# Side-chain chemistry at the interface of an antibody Fv and a bacterial HEAT repeat protein

A surface that mixes oily and charged groups poses a chemical problem: a binder must cover the former without burying the latter unpartnered. The site studied here, on a bacterial HEAT repeat protein, set aromatic and aliphatic side chains among glutamates and basic residues along its helices. All structures and outcomes were computed, so each verdict reflects a predicted interface and not a measured affinity.

Target sequence: MRNNSSNGLDLNVDFYITALEKGDKITRSFAAELLGEIGDKKALEPLKKALTDTEEIVRVYARKSLSKLDKPISKAS

Starting Fv: VH: EVQLVESGGGLVQPGGSLRLSCAASGYTGSFNFQHWVRQAPGKGLEWVGYNLEGLFYINYNEKFKGRFTISSDKSKNTAYLQMNSLRAEDTAVYYCSRSEGRSGMRYWGQGTLVTVSS VL: DIQMTQSPSSLSASVGDRVTITCRASQAIEFLLAWYQQKPGKAPKLLIYSADSLQTGVPSRFSGSGSGTDFTLTISSLQPEDFATYYCQEYDDKTLTFGQGTKVEIK

Structure prediction before any mutation:
Amino acid sequence: MRNNSSNGLDLNVDFYITALEKGDKITRSFAAELLGEIGDKKALEPLKKALTDTEEIVRVYARKSLSKLDKPISKAS
Amino acid sequence: EVQLVESGGGLVQPGGSLRLSCAASGYTGSFNFQHWVRQAPGKGLEWVGYNLEGLFYINYNEKFKGRFTISSDKSKNTAYLQMNSLRAEDTAVYYCSRSEGRSGMRYWGQGTLVTVSS
Amino acid sequence: DIQMTQSPSSLSASVGDRVTITCRASQAIEFLLAWYQQKPGKAPKLLIYSADSLQTGVPSRFSGSGSGTDFTLTISSLQPEDFATYYCQEYDDKTLTFGQGTKVEIK
């Protein structure tokens, strides 16, 4: 990983997509949340896959983050 | 047996600084969230912040952002809270705690008292 | 930030009573809520996580319920060791918020 920030969302989205796909259950749940905060639509397909995760907490955050990513910044309702 | 031990509390003047430590022992897995929680005398619990070690993410209660810094040294299994520009209202018992994900704070230290007074 | 409001702030009860403490979130938090017990001079102790999951070693007289915004901690038959202060805490958002606490006292 090229970015060394420990304080936020300045890492590229690929880091958190990898964490969602390959992390343990705790890591996957937090990665799902952070992908929604980042807001990059590259995460849409990984988050959709996470809707069928074995862990309920991962599914919860995948749903929350998909809701954030599916709301365009422009004036769509 | 998992144990968390805070240290570094004490008496400090307003405007001063302290660094609290939280040494963890007895745990054979990894903790994902390391929290700091404080409690002013006679008052309730207040979350200060957490470090999510595996994801390079630290988050703070906005109230403390800029004055307090959370860090850790994984080689010593120790977490830190650096407190700067201390004020009288920062007088509290400071606890460290750890959780496995988002399942509540299972492990707590005994607390360390910080008193900010002239 | 999410605000957590506990009710009542304090209550008096007798051994054997059924005690109910409520916690209301200012916005929906689903089931991401914990309950803690704290006795004077001690660190808090986790009782319930995920709204209704009993932490290992906690007596079965404690139970949690609720989702969304309204949550309840119930002690089915109060014991002498249950006189303490109880806190709810949400962990649904990036930040974490405790309720202001409920002191349970002997009548």

Numbering is sequential along each chain; binder residues are marked heavy or light, and all others belong to the target. Initially, heavy CDR-H2 covered Phe15, Thr27, Phe30 and Leu34, while heavy Arg102, light Lys94 and light Asp92 formed salt bridges with Glu33, Glu37 and Lys64, respectively. Each mutant was made from the running best and compared with it.

## Heavy p.Arg102Leu + light p.Lys94Asp

This double replacement reduced predicted binding, and no reliable pose emerged. It removed the positive partners of Glu33 and Glu37 and introduced an acid where it might repel Glu37, although the two effects could not be separated.

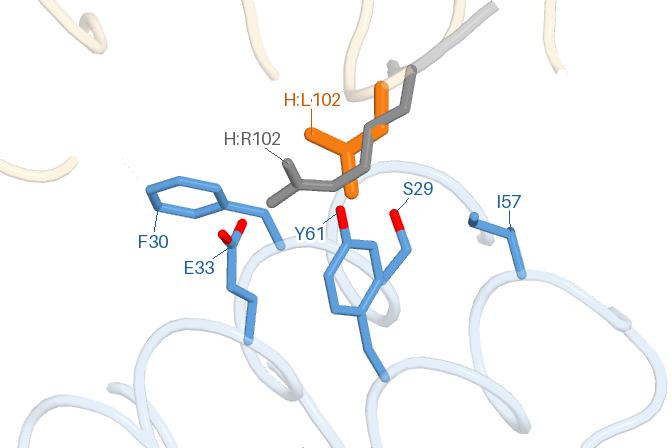
Heavy p.Arg102Leu near Phe30, Glu33 and Tyr61, with the old side chain gray, the new one orange and target residues blue. Dashes in these pictures mark polar contacts in a single prediction; the text goes by what most predictions agree on, which may be fewer bonds.

## Heavy p.Tyr50His

Predicted binding was essentially unchanged by histidine at this CDR-H2 position. The tyrosine had only grazed Phe30, but the mutant could not be placed with confidence, so the comparison said little. The starting design was retained.

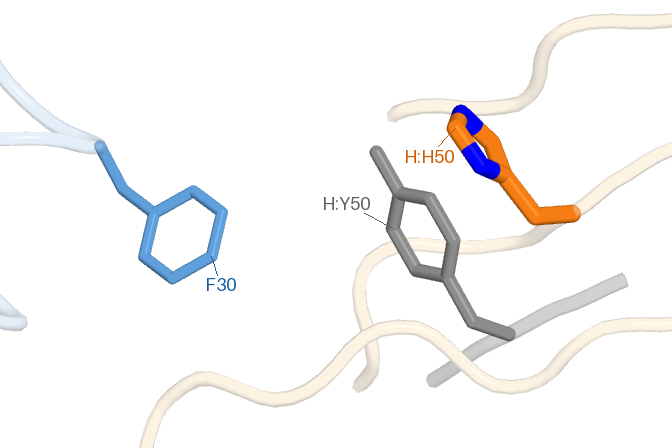
Heavy p.Tyr50His beside Phe30.

## Heavy p.Tyr57Lys

Lysine at this CDR-H2 position reduced predicted binding and left the pose uncertain. The tyrosine had rested against Leu9 and Leu34, a nonpolar setting probably ill suited to a flexible, charged chain.

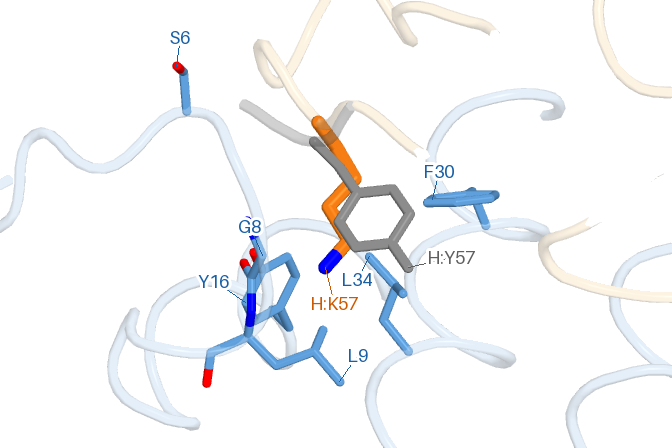
Heavy p.Tyr57Lys, laid onto the earlier design's pose, near Leu9, Phe30 and Leu34.

## Light p.Lys94Leu

With leucine at this CDR-L3 position, predicted binding was greatly improved, and the mutant became the running best. The salt bridge to Glu37 was lost, but contact widened from that residue alone to Glu33, Leu34 and Glu37. Covering Leu34 and the glutamates' methylene groups apparently outweighed the ion pair.

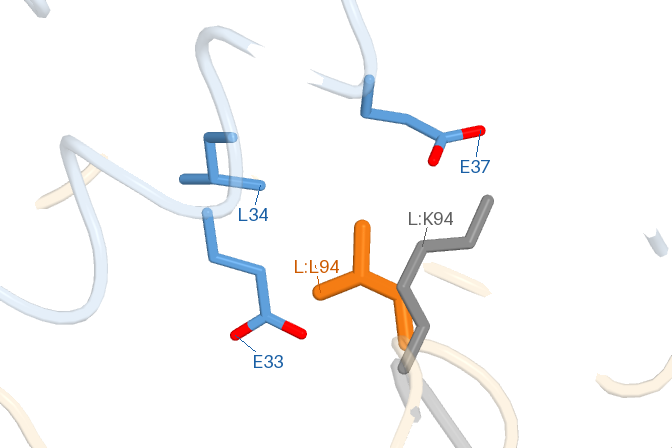
Light p.Lys94Leu against Glu33, Leu34 and Glu37.

## Heavy p.Leu52Ile

Exchanging this CDR-H2 leucine for its isomer reduced predicted binding. Both side chains touched Phe30, but heavy Arg102 lost its hydrogen bonds to Ser29. Branching closer to the backbone may have disturbed the fit around the Phe30 ring.

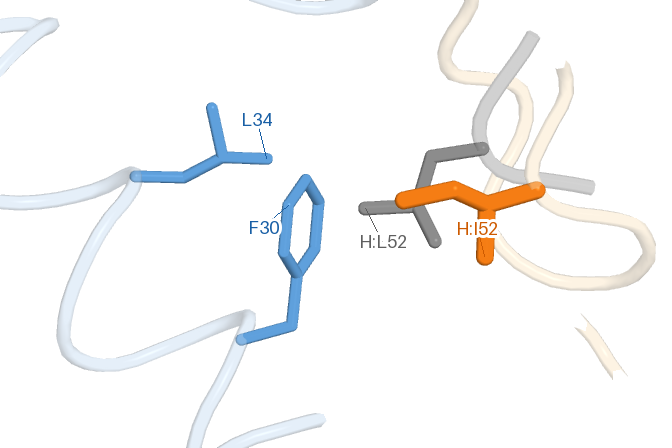
Heavy p.Leu52Ile near Phe30 and Leu34.

## Heavy p.Leu52Ile + p.Tyr57Phe

Predicted binding was also reduced for this pair. The pose shifted, heavy Phe57 met Phe30 and Leu34 instead of Leu9 and Leu34, and heavy Arg102 lost its Ser29 hydrogen bonds and its Ile57 contact. Because the isoleucine was unfavorable alone, the value of the tyrosine hydroxyl remained unresolved.

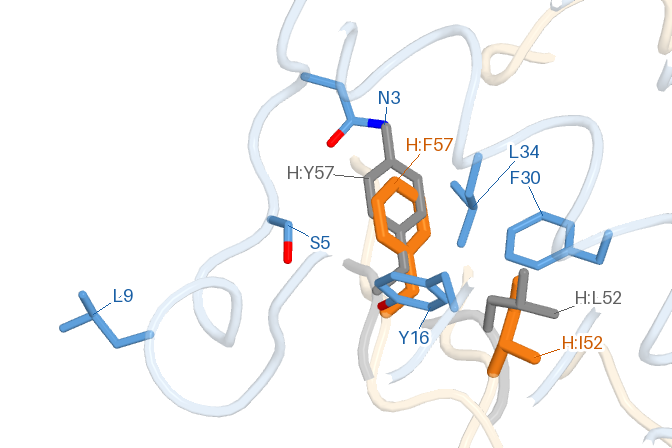
Heavy p.Leu52Ile + p.Tyr57Phe near Leu9, Phe30 and Leu34.

## Heavy p.Phe31Tyr

Adding a hydroxyl in CDR-H1 left predicted binding about the same. The tyrosine reached Thr27, whereas the phenylalanine had made no lasting contact, but this apparently counted for little and was not kept.

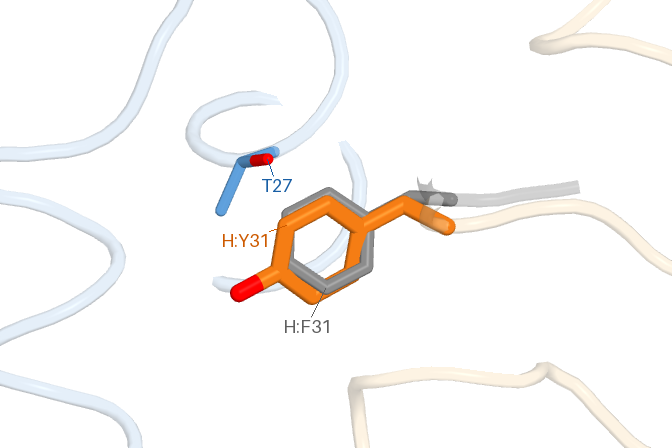
Heavy p.Phe31Tyr beside Thr27.

## Heavy p.Arg106Glu + light p.Asp92Phe

Together these replacements improved predicted binding, and both entered the running best. In CDR-L3, light Phe92 lay against Tyr61 and Lys64 and made backbone hydrogen bonds to both, while light Asp93 took over the Lys64 salt bridge, despite lying near the like-charged Glu33. Heavy position 106, in CDR-H3, had no persistent target contact in either form. The added packing offered a plausible explanation, but neither replacement was tested alone.

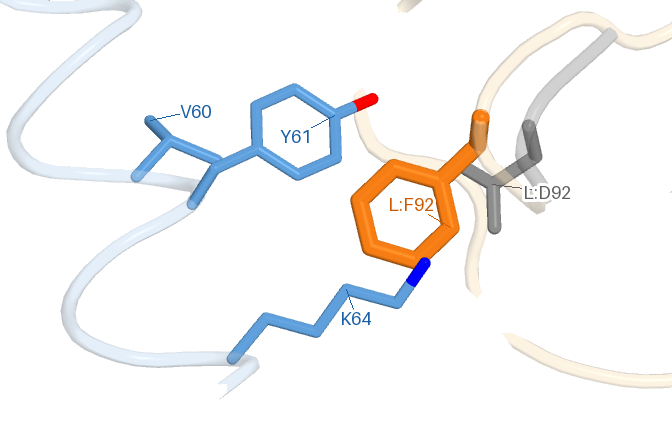
Light p.Asp92Phe near Val60, Tyr61 and Lys64.

## Heavy p.Phe56Gly + p.Arg102Leu

No clear change in predicted binding followed this pair, which was not adopted. Glycine gave up CDR-H2 contacts with Met1, Phe15 and Tyr16. In CDR-H3, leucine touched Phe30, Glu33 and Tyr61 without the arginine's salt bridge or hydrogen bonds. The pose moved: light Phe92 lost Tyr61, but heavy Tyr57 and light Leu94 reached Phe30 and light Glu30 paired with Arg63, perhaps in compensation. Neither original side chain seemed indispensable in this background.

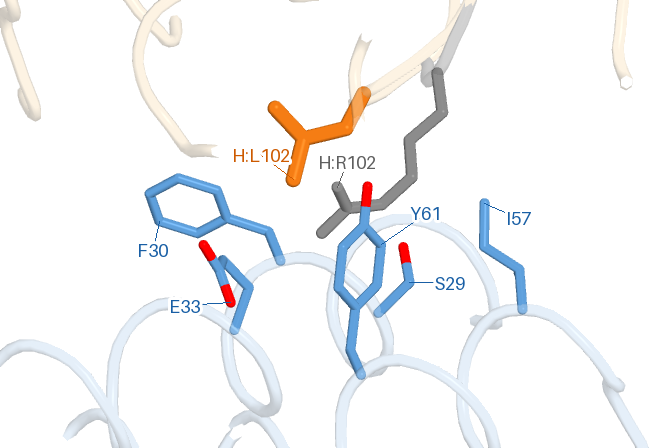
Heavy p.Arg102Leu among Phe30, Glu33 and Tyr61.

## Heavy p.Gly54Pro

Proline in CDR-H2 left predicted binding unchanged and was not retained. Like glycine, it scarcely reached Phe15. Heavy Phe56 lost its backbone hydrogen bond to Tyr16 while light Phe31 gained contact with Ile57, and the loop appeared to tolerate the stiffer residue.

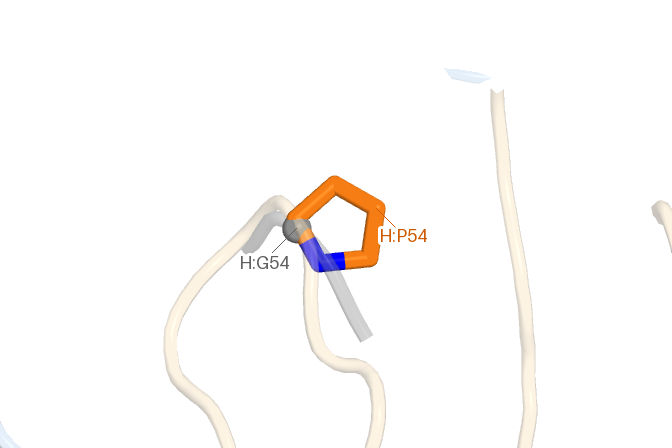
Heavy p.Gly54Pro, with no target residue close enough to be drawn.

## Heavy p.Phe56Leu

Predicted binding held steady with this smaller side chain, and the running best stood. Leucine kept the Phe15 contact but not those with Met1 and Tyr16, while light Phe31 reached Ile57. As the glycine mutant had suggested, a ring seemed optional here.

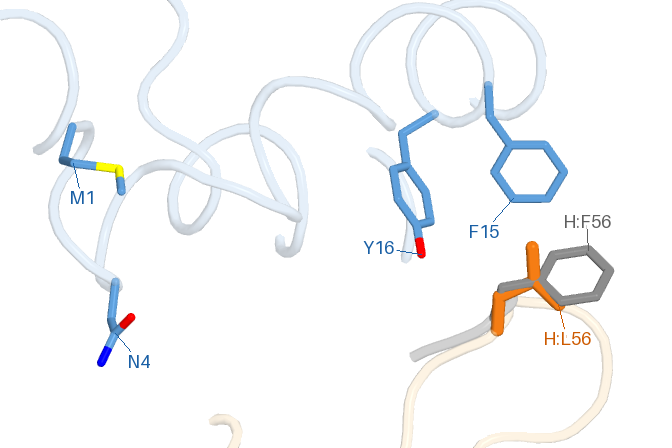
Heavy p.Phe56Leu near Met1, Phe15 and Tyr16.

## Light p.Phe92Tyr

This replacement made no appreciable difference to predicted binding and was set aside. Tyrosine preserved both backbone hydrogen bonds and the packing against Lys64, though not against Tyr61. Contacts elsewhere were traded, including a gained salt bridge from light Glu30 to Arg63, and the hydroxyl offered no evident advantage.

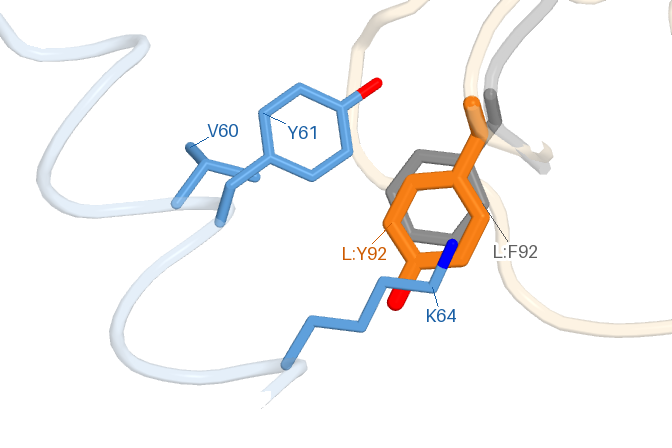
Light p.Phe92Tyr near Val60, Tyr61 and Lys64.

## Light p.Leu32Phe

Enlarging this CDR-L1 residue left predicted binding much as before, so leucine stayed. The ring extended contact from Tyr61 to Ile57 and Val60, and light Asp93 no longer lay close to Glu33. The contacts did not explain why this brought no gain.

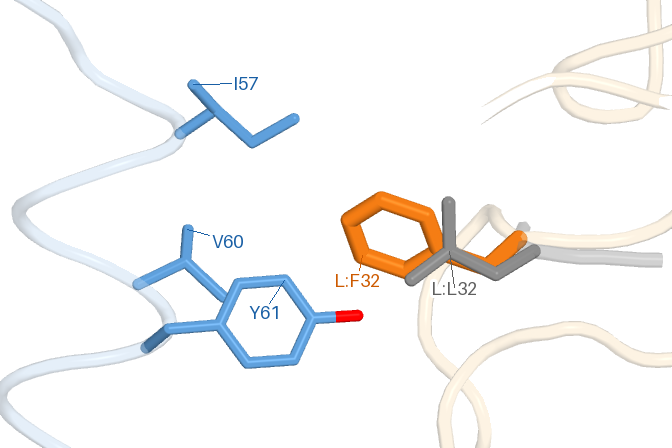
Light p.Leu32Phe against Ile57, Val60 and Tyr61.

## Heavy p.Arg102Tyr

Predicted binding was improved by tyrosine in CDR-H3, giving a new running best. The Glu33 salt bridge and the hydrogen bonds to Ser29 and Tyr61 disappeared. In a shifted pose, the ring lay against Ser29, Ile57 and Tyr61, and the residue hydrogen-bonded to the Phe30 backbone. Heavy Tyr57 gained Phe30 and light Phe31 gained Ile57, although light Leu94 left Leu34. A rigid ring with a polar tip may have suited this partly nonpolar spot better than arginine.

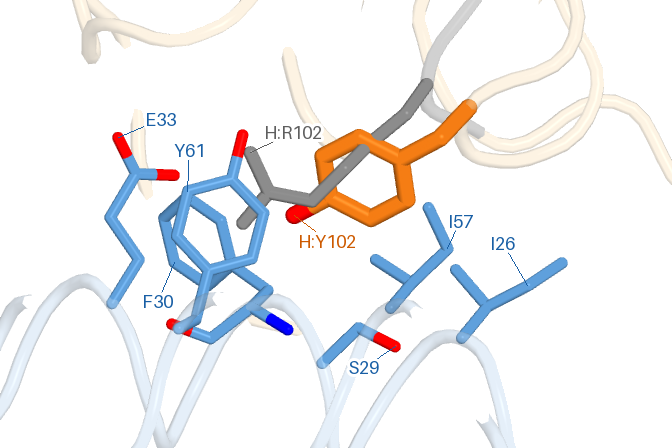
Heavy p.Arg102Tyr among Ser29, Phe30, Glu33, Ile57 and Tyr61.

## Heavy p.Tyr57Leu

Leucine here greatly reduced predicted binding. It touched Phe30 and Leu34 just as tyrosine had, but heavy Leu55 lost its Thr27 contact and its backbone hydrogen bond to Tyr16. Considered alongside the lysine mutant, this suggested that the broad ring helped seat CDR-H2, and that hydrophobicity alone was insufficient.

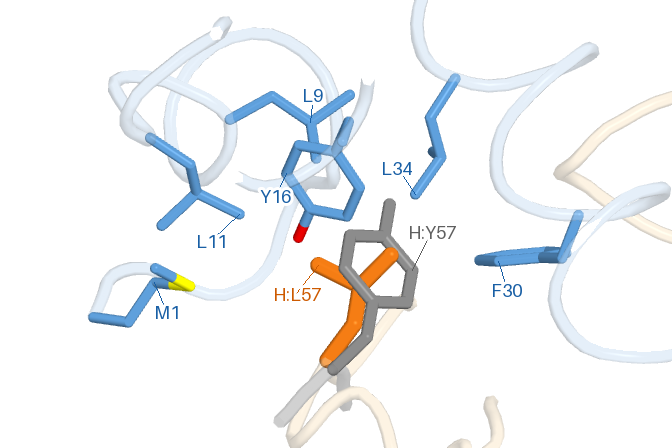
Heavy p.Tyr57Leu near Tyr16, Phe30 and Leu34.

## Heavy p.Leu55His

Predicted binding was reduced by histidine at this CDR-H2 position. It retained Thr27 but lost Phe30 and the backbone hydrogen bond to Tyr16, and heavy Phe56 parted from Phe15. The polar imidazole was presumably a poorer match for this hydrophobic patch.

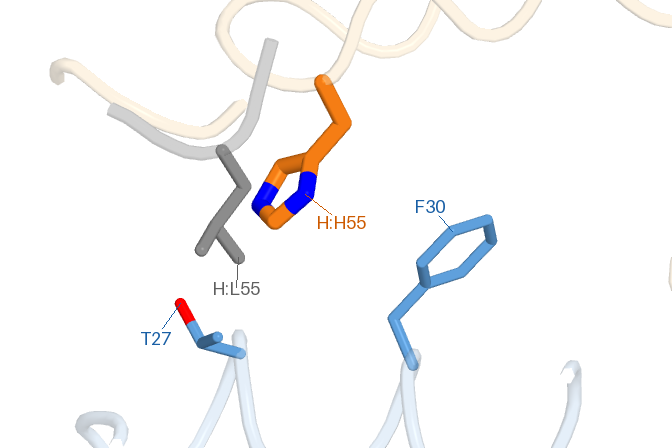
Heavy p.Leu55His near Thr27 and Phe30.

## The resulting design and the demands of the site

The best design overall carried heavy p.Arg102Tyr + p.Arg106Glu and light p.Asp92Phe + p.Lys94Leu. Its predicted binding was greatly improved over the start, although the modelled interface was only moderately confident.

Final Fv: VH: EVQLVESGGGLVQPGGSLRLSCAASGYTGSFNFQHWVRQAPGKGLEWVGYNLEGLFYINYNEKFKGRFTISSDKSKNTAYLQMNSLRAEDTAVYYCSRSEGYSGMEYWGQGTLVTVSS VL: DIQMTQSPSSLSASVGDRVTITCRASQAIEFLLAWYQQKPGKAPKLLIYSADSLQTGVPSRFSGSGSGTDFTLTISSLQPEDFATYYCQEYFDLTLTFGQGTKVEIK

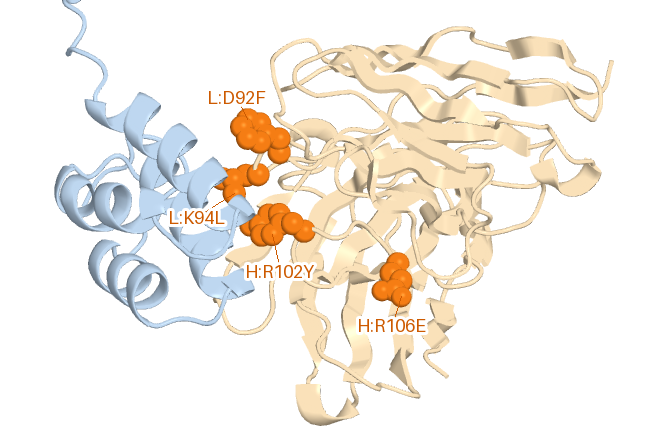
The whole final complex, with the target pale blue, the binder pale orange and side chains that differ from the start as orange spheres.

The predictions favored close, largely uncharged packing around Phe30 and Tyr61. Phe30 was best covered by leucines at heavy 52 and 55 and tyrosine at heavy 57. Tyrosine was preferred at heavy 102, against Ser29, Ile57 and Tyr61, and leucine at light 94, across Phe30, Glu33 and Glu37. Light 92 accepted either phenylalanine or tyrosine beside Lys64, though the benefit of a ring was seen only together with heavy Glu106. Salt bridges remained from light Glu30 to Arg63 and light Asp93 to Lys64, while heavy 31, 54 and 56 and light 32 tolerated the changes tried.

The predictions argued against isoleucine at heavy 52, histidine at heavy 55, lysine or leucine at heavy 57 and, less certainly, an acid at light 94. They also gave no reason to answer every target glutamate with a positive charge, since well-fitting neutral side chains were favored opposite both Glu33 and Glu37.